# Fitting a helical minibinder to V-type ATP synthase subunit F

How do you cover an oily protein surface while also satisfying the charges and exposed backbone groups scattered across it? This site on bacterial V-type ATP synthase subunit F poses that problem to an 81-residue minibinder. Every structure and binding effect here is a prediction from evaluating modelled interfaces, and none is measured.

Target sequence: MKIAVIGPESGIIPFRAIGGDTYAVGEKPDEIVREVLGRDYGIVFITEDTINRLEDRKIIMETEINVVPIPGVGGETGFGRERIRELIKRAVGVDLGGEK

Starting binder: MKLSKRQIKVLVRDVRREMSGYKILYNLLKASGNPAAEKFRKYVKEYMRYVREVLEGLYEENGDEDLEEAIKEIDELLREL

Backbone model:
């Protein structure tokens, strides 16, 4: 299984030695994320802050590749509360999506 | 919060996918001797404990066996980490 890790340079350094591919991104990660998801990875890890910077979140929602968010190196506070809330929102569908 | 069976299956599926990914990444970091493994382990344990608390609250209101199974799987992951 091939793995990829996408995040800001500081966030991917710890993962360079694990035998997967690392991809550094900046403030506009969409193009790199889309390119990585076009390759034959079995799983793609993306830092939470990179996901939040995506202009088009559909690229990670509509892929068949297992995309797993991971916390940023320095961002521990509030991660779990926000993440599980997002999973519940997705499970409820339009009931939480609203018209806003 | 009350959820339909379909909504619970989607939630549990998503939680399971995250758990699987975290196990894979942690084991790779640990096997390589990577010093980030311990920091990542602490993040995952803290997140999974909170997820467990949330799912337990949902189980109390919904009684669904998929939630019960997911809670057991979280406990197994926490013991493995």
């Amino acid at each position: 299984m091939k793995i990829a890790v996408i995040g800001p340079e500081s966030g991917i350094i710890p993962f360079r030695a694990i035998g997967g591919d690392t991809y550094a991104v900046g403030e506009k990660p969409d193009e790199i994320v889309r390119e990585v998801l076009g390759r034959d990875y079995g799983i793609v890890f993306i830092t939470e802050d990179t996901i939040n910077r995506l202009e088009d979140r559909k690229i990670i929602m509509e892929t068949e590749i297992n995309v797993v968010p991971i916390p940023g190196v320095g961002g521990e506070t509030g991660f779990g509360r926000e993440r599980i809330r997002e999973l519940i929102k997705r499970a409820v569908g339009v009931d939480l999506g609203g018209e806003k | 919060m009350k959820l339909s069976k379909r909504q619970i299956k989607v939630l549990v599926r998503d939680v399971r996918r995250e758990m699987s990914g975290y196990k894979i990444l942690y084991n790779l970091l640990k096997a390589s001797g990577n010093p980030a493994a311990e920091k990542f382990r602490k993040y995952v344990k803290e997140y999974m404990r909170y997820v467990r608390e949330v799912l337990e609250g949902l189980y109390e209101e919904n009684g669904d066996e998929d939630l019960e199974e997911a809670i057991k799987e979280i406990d197994e992951l926490l013991r493995e980490l």

The binder's first helix runs from the target's L87, I88 and A91, across its strands, to F15 and I18. The second lies against the target's P71 and the helix carrying R83 and I84. Each design is built on and compared with the reference, the best binder so far, which is initially the starting sequence.

## 1. I24→V and L28→A

With these substitutions, the binder is predicted to bind less strongly, so neither is kept. V24 settles against the target's I3, whereas I24 only grazes its I43. However, A28 can hardly reach the target's I18, which leucine covers. That lost hydrophobic cover may outweigh the new contact.

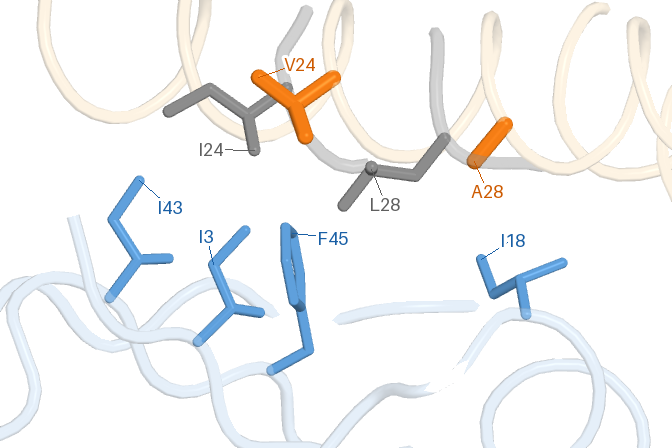
I24→V and L28→A near target I3, I18, I43 and F45, with old side chains gray, new ones orange and target residues blue. Only one of the repeated predictions is pictured each time, with dashes for its possible hydrogen bonds; some don't hold up in repeat predictions, and the text doesn't count them.

## 2. Y43→F and V54→T

The modelled interaction is essentially unaffected, and the reference stands. Without its hydroxyl, the binder's ring at 43 stays on the target's P71 and trades E76 for F79, a natural partner for phenylalanine. T54, similar in shape to valine, still rests on the target's I84.

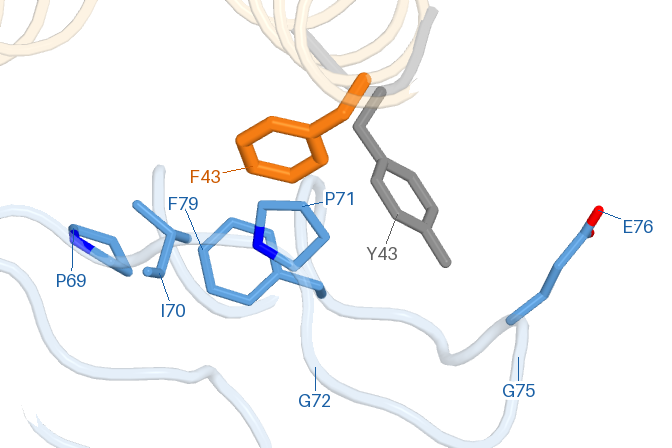
Y43→F among target P71, E76 and F79.

## 3. L11→M, E18→Y and L25→W

This binder holds the target far less firmly in the prediction and is discarded. M11 keeps the target's L87 and I88 and adds A91. Y18 reaches the target's P69 but gives up glutamate's salt bridge to R83. W25 stays on the target's F15 and F45, exchanging I70 for V5 and I18. The lost charge pairing and the bulky tryptophan are both plausible costs.

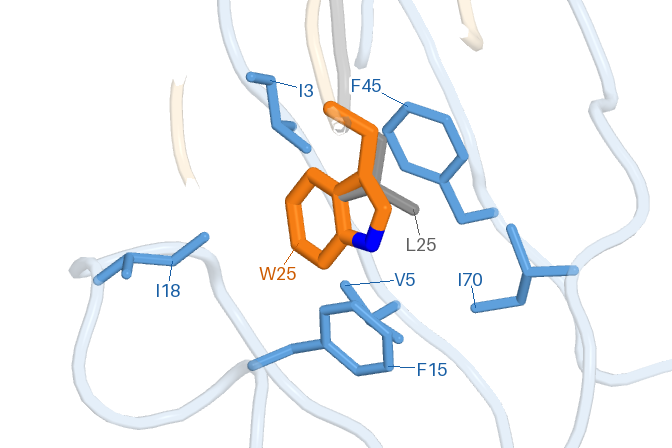
L25→W beside target V5, F15, I18, F45 and I70.

## 4. E18→W, G21→M and L25→Q

Edited this way, the binder is expected to bind far less strongly and is set aside. No reliable bound arrangement emerges, so any explanation is tentative. Tryptophan removes the charge facing the target's R83, methionine adds bulk where glycine skims its I43, F45 and V68, and glutamine brings a polar group to the oily patch around its F15.

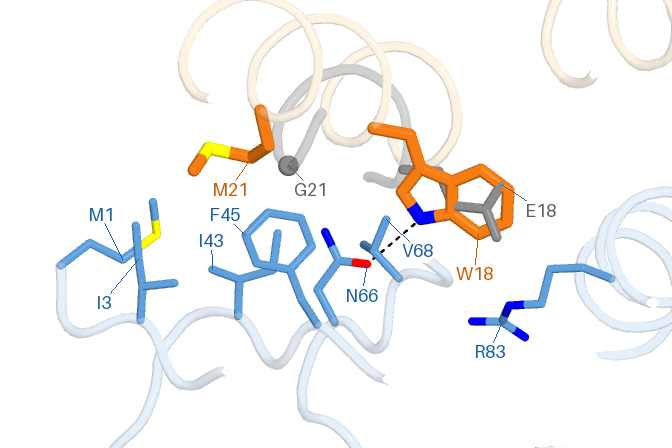
E18→W and G21→M, with target I43, F45, V68 and R83.

## 5. V10→I and E18→A

The predicted interaction suffers, leaving the reference unchanged. I10 extends the binder's contact from the target's A91 to V94. A18, short and uncharged, merely brushes the target's V68 and cannot pair with R83. A little more hydrophobic contact apparently does not repay the salt bridge.

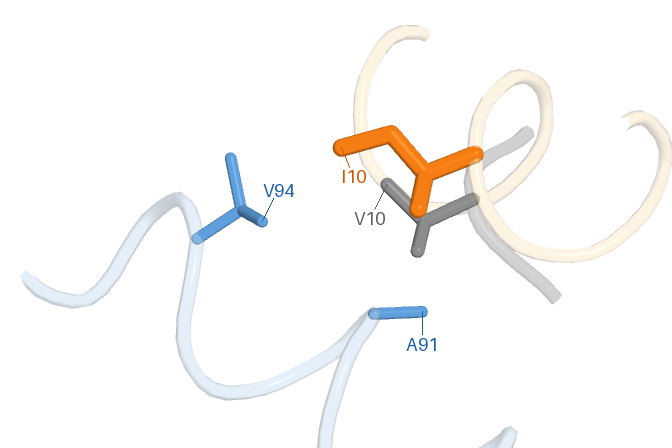
V10→I next to target A91 and V94.

## 6. V10→I, L11→M and K39→Y

The modelled binder grips less firmly and is not kept. I10 again reaches the target's V94, while M11 shifts from its L87 toward A91. Y39 replaces lysine's hydrogen bond to the target's V73 backbone with bonds to the G72 and G75 backbone, and leans on P71. These contacts do not clearly explain the decline, though uncovering L87 may contribute.

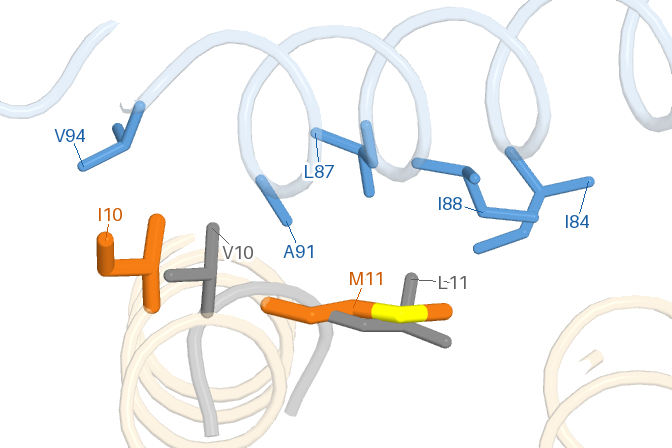
L11→M and V10→I along target L87, I88, A91 and V94.

## 7. E18→V, I24→F and E46→I

These substitutions are predicted to weaken binding, and all are dropped. F24 meets the target's I3, and position 46 has no lasting target contact before or after. V18 forfeits the salt bridge to the target's R83, while the binder's R17 ends up near the target's R90, another positive charge. Both electrostatic changes could hurt.

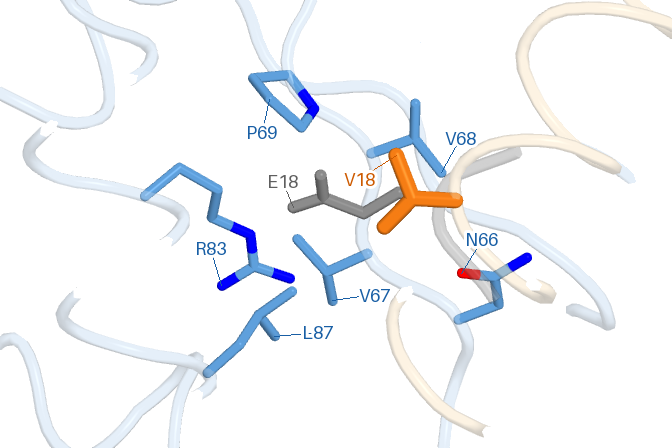
E18→V near target N66, V68, R83 and L87.

## 8. L11→I, Y22→H and Y47→L

The computed interaction suffers badly, so the reference stays. I11 slips off the target's L87 toward A91. H22 still touches the target's V68 but lacks tyrosine's hydrogen bond to the P69 backbone. Where Y47 spans the target's F79, G80 and R83, leucine retains only G80, and the binder's V54 also leaves I84. New hydrogen bonds elsewhere seem unable to offset this thinner packing.

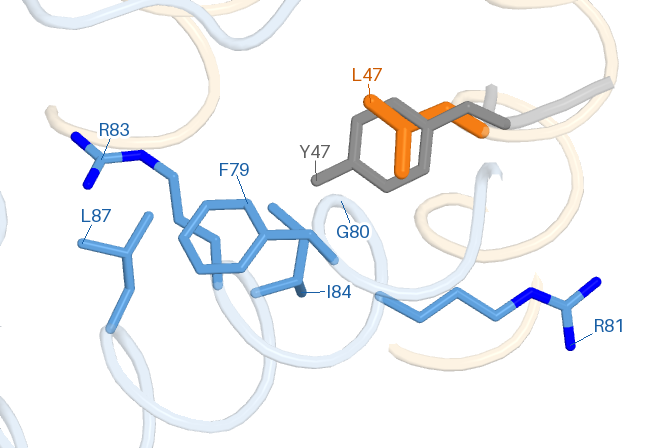
Y47→L facing target F79, G80 and R83.

## 9. R17→Y and E18→Q

With this pair, the binder is expected to hold less firmly, and it is passed over. Y17 lies against the target's N66, which arginine only skims. Q18 is about the size of glutamate, yet loses the contact with the target's R83. This suggests that charge matters at 18, although the accompanying substitution prevents a clean test.

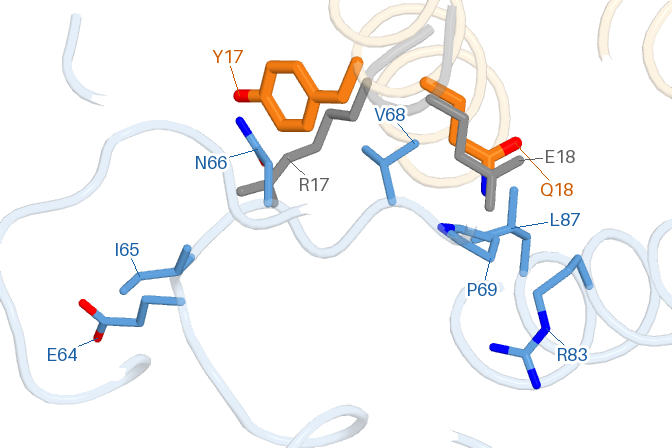
E18→Q and R17→Y near target N66, V68 and R83.

## 10. Y22→F, K39→D and Y43→F

This binder is predicted to bind about as strongly and does not replace the reference. F22 and D39 give up hydrogen bonds to the target's backbone at P69 and V73, respectively. F43 again reaches the target's F79, and the binder's R17 gains a hydrogen bond to the target's I65 backbone. Either the lost bonds are worth little here or the gains offset them.

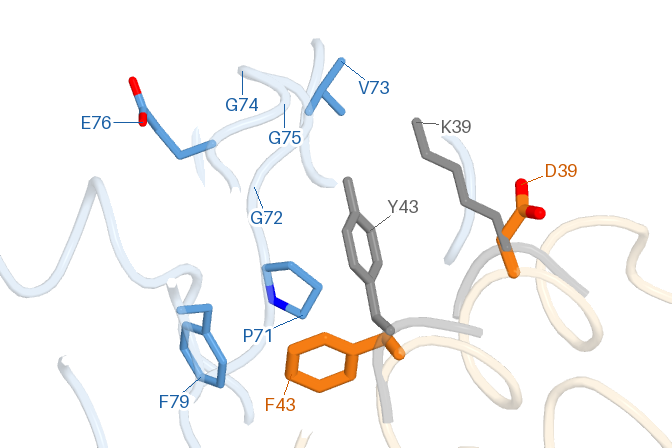
Y43→F and K39→D around target P71, V73, E76 and F79.

## 11. I24→G, L28→Q and Y50→F

The interaction suffers in the model, and none of these is retained. G24 has no side chain to offer and tends to destabilize a helix. Q28 still meets the target's I18, but with a more polar group. F50 loses tyrosine's contact with the target's I84 and only grazes G80 and R81. Each could weaken the interface.

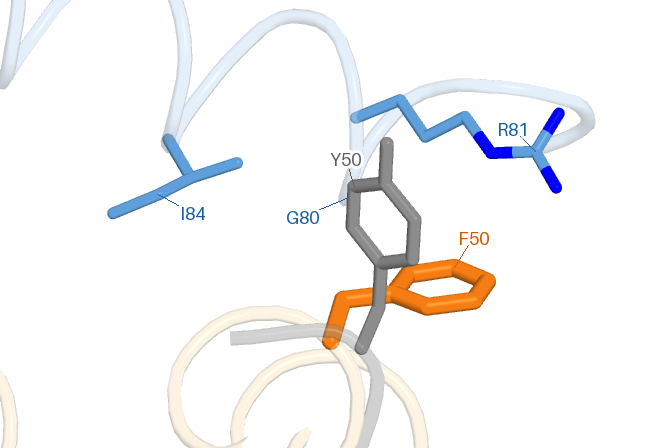
Y50→F opposite target G80, R81 and I84.

## 12. L25→V and Y43→N

The predicted hold is looser, so the reference remains. V25 keeps the target's F15 and F45 but falls short of I70. N43 contacts the target's P71 and G72 and hydrogen-bonds to the P71 backbone, but lacks a ring's broad face. Both smaller side chains probably bury less surface.

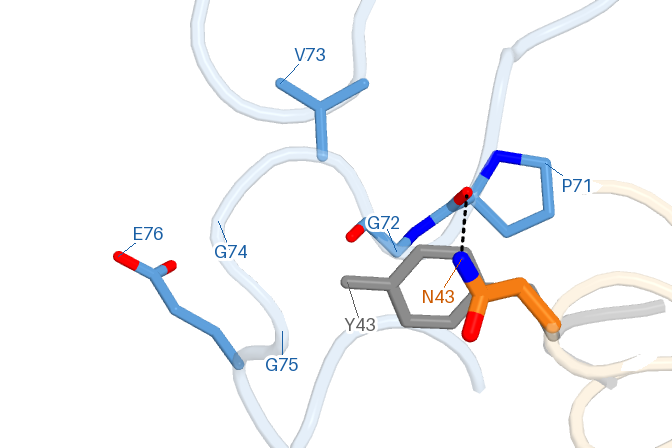
Y43→N beside target P71, G72 and E76.

## 13. D14→Y and R17→L

With these substitutions, binding is computed to be weaker, and both are abandoned. Y14 keeps the target's L87 and adds R90, while L17 only brushes its N66. The contacts offer no clear cause, though removing an acid near the target's R90 could be unfavorable.

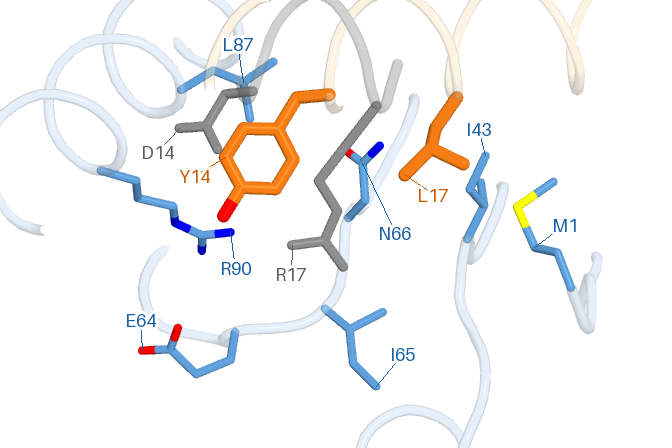
R17→L and D14→Y near target N66, L87 and R90.

## 14. E18→D, Y43→F and V51→A

The predicted interaction benefits, and this design becomes the reference. D18 keeps the salt bridge to the target's R83 with a shorter side chain, and F43 sits on its P71 and F79. A51 still touches the target's I84, which the binder's Y47 now reaches too. The smaller residues may let the helices seat more closely. Y43→F also appears in designs with no net gain, and no substitution here can claim the credit alone.

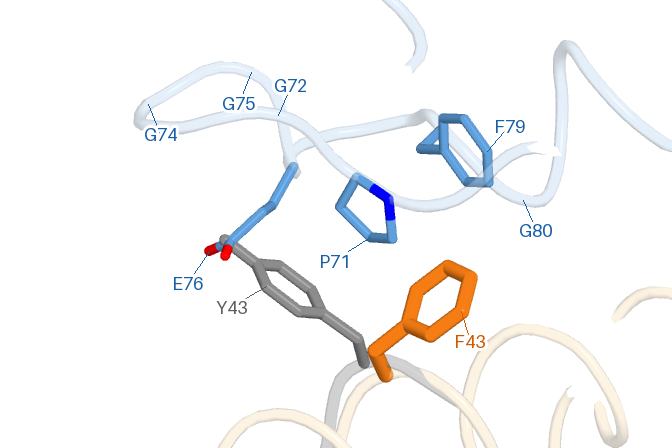
Y43→F against target P71, E76 and F79.

## 15. Y22→V and K39→E

The modelled binder holds less firmly than the new reference and is dropped. V22 hardly reaches the target's V68 and cannot hydrogen-bond to the P69 backbone. Neither K39 in this reference nor E39 makes a persistent target contact, so losing the ring at 22 is the likelier cause.

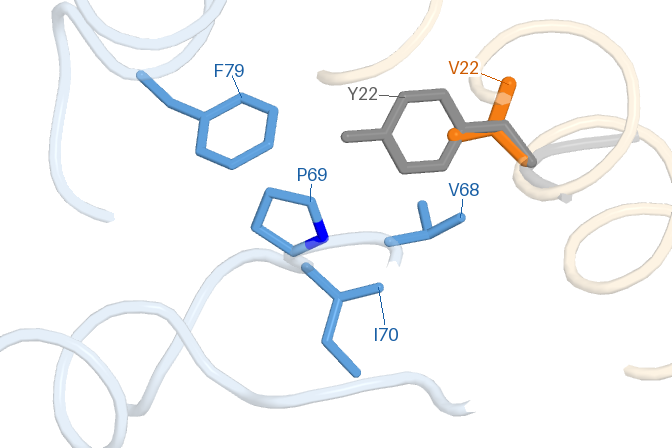
Y22→V near target V68, P69 and I70.

## 16. S32→R and E46→D

With these substitutions, the binder is predicted to bind more strongly, and both pass into the reference. Serine only skims the target's A17 and I18, whereas R32 lies against I18, plausibly using its long hydrocarbon stem. The binder's Y22 also gains the target's I70. Position 46 remains without a stable target contact, making R32 the more obvious contributor, though it is never tested alone.

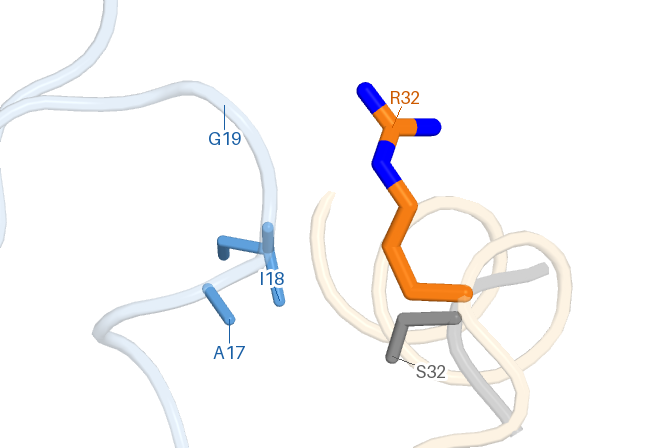
S32→R beside target A17, I18 and G19.

## 17. R6→Y and Y22→F

The computed interaction suffers, and the reference is retained. Y6 stays on the target's V94 but loses arginine's salt bridge to D95. F22 keeps the target's V68 while losing I70 and the P69 backbone bond. The binder's K39 also parts from the target's E76. Since Y22→F is tolerated in design 10, the lost salt bridges may matter more, although the surrounding sequence differs.

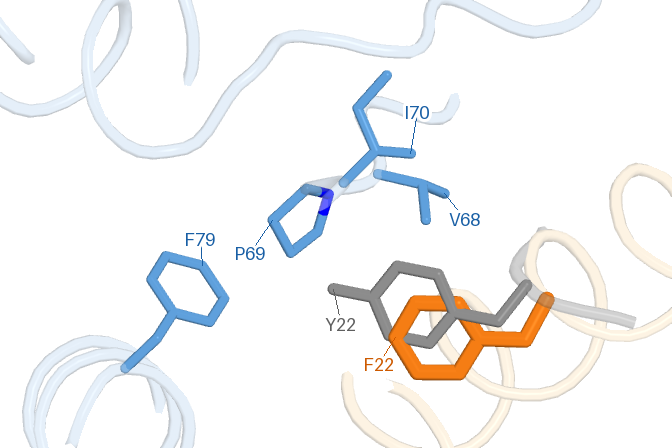
Y22→F near target V68, P69 and I70.

## What this target wants

The best binder is design 16, carrying E18→D, S32→R, Y43→F, E46→D and V51→A. Its interface is modelled with confidence, and its predicted binding is far better than the starting binder's.

Final binder: MKLSKRQIKVLVRDVRRDMSGYKILYNLLKARGNPAAEKFRKFVKDYMRYAREVLEGLYEENGDEDLEEAIKEIDELLREL

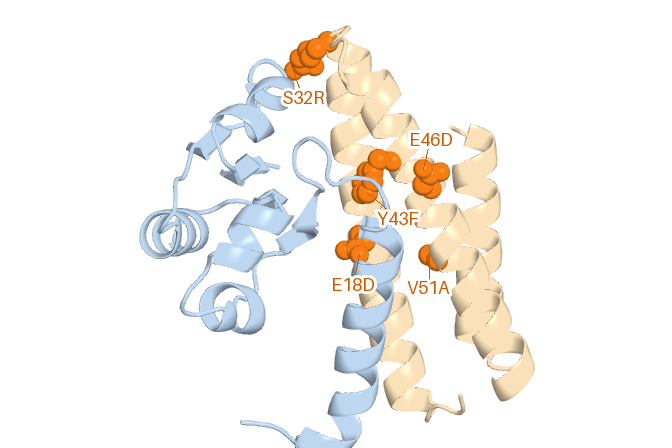
The final complex, with the target pale blue, the binder pale orange and side chains that differ from the start as orange spheres.

Because substitutions come in groups, preferences at individual positions remain inferences. On the binder's first helix, the predictions favor leucines: L11 on the target's L87 and I88, L25 on its F15 and F45, and L28 and L29 on its I18, with the long R32 alongside.

They also favor aromatic rings at binder positions 22, 43, 47 and 50. Y22 covers the target's V68 and I70 and bonds to the P69 backbone, F43 meets its P71 and F79, and Y47 and Y50 gather around its I84, where a small A51 suffices.

Among the charges, the best-supported preference is an acid at binder position 18 facing the target's R83, since every design that removes it has weaker predicted binding. The binder's R6, paired with the target's D95, also looks worth keeping.

The predictions argue against neutralizing position 18, shrinking the rings at 22, 43 or 47 to non-aromatic side chains, departing from leucine at 11, 25 or 28, and adding bulk simply to make more contacts.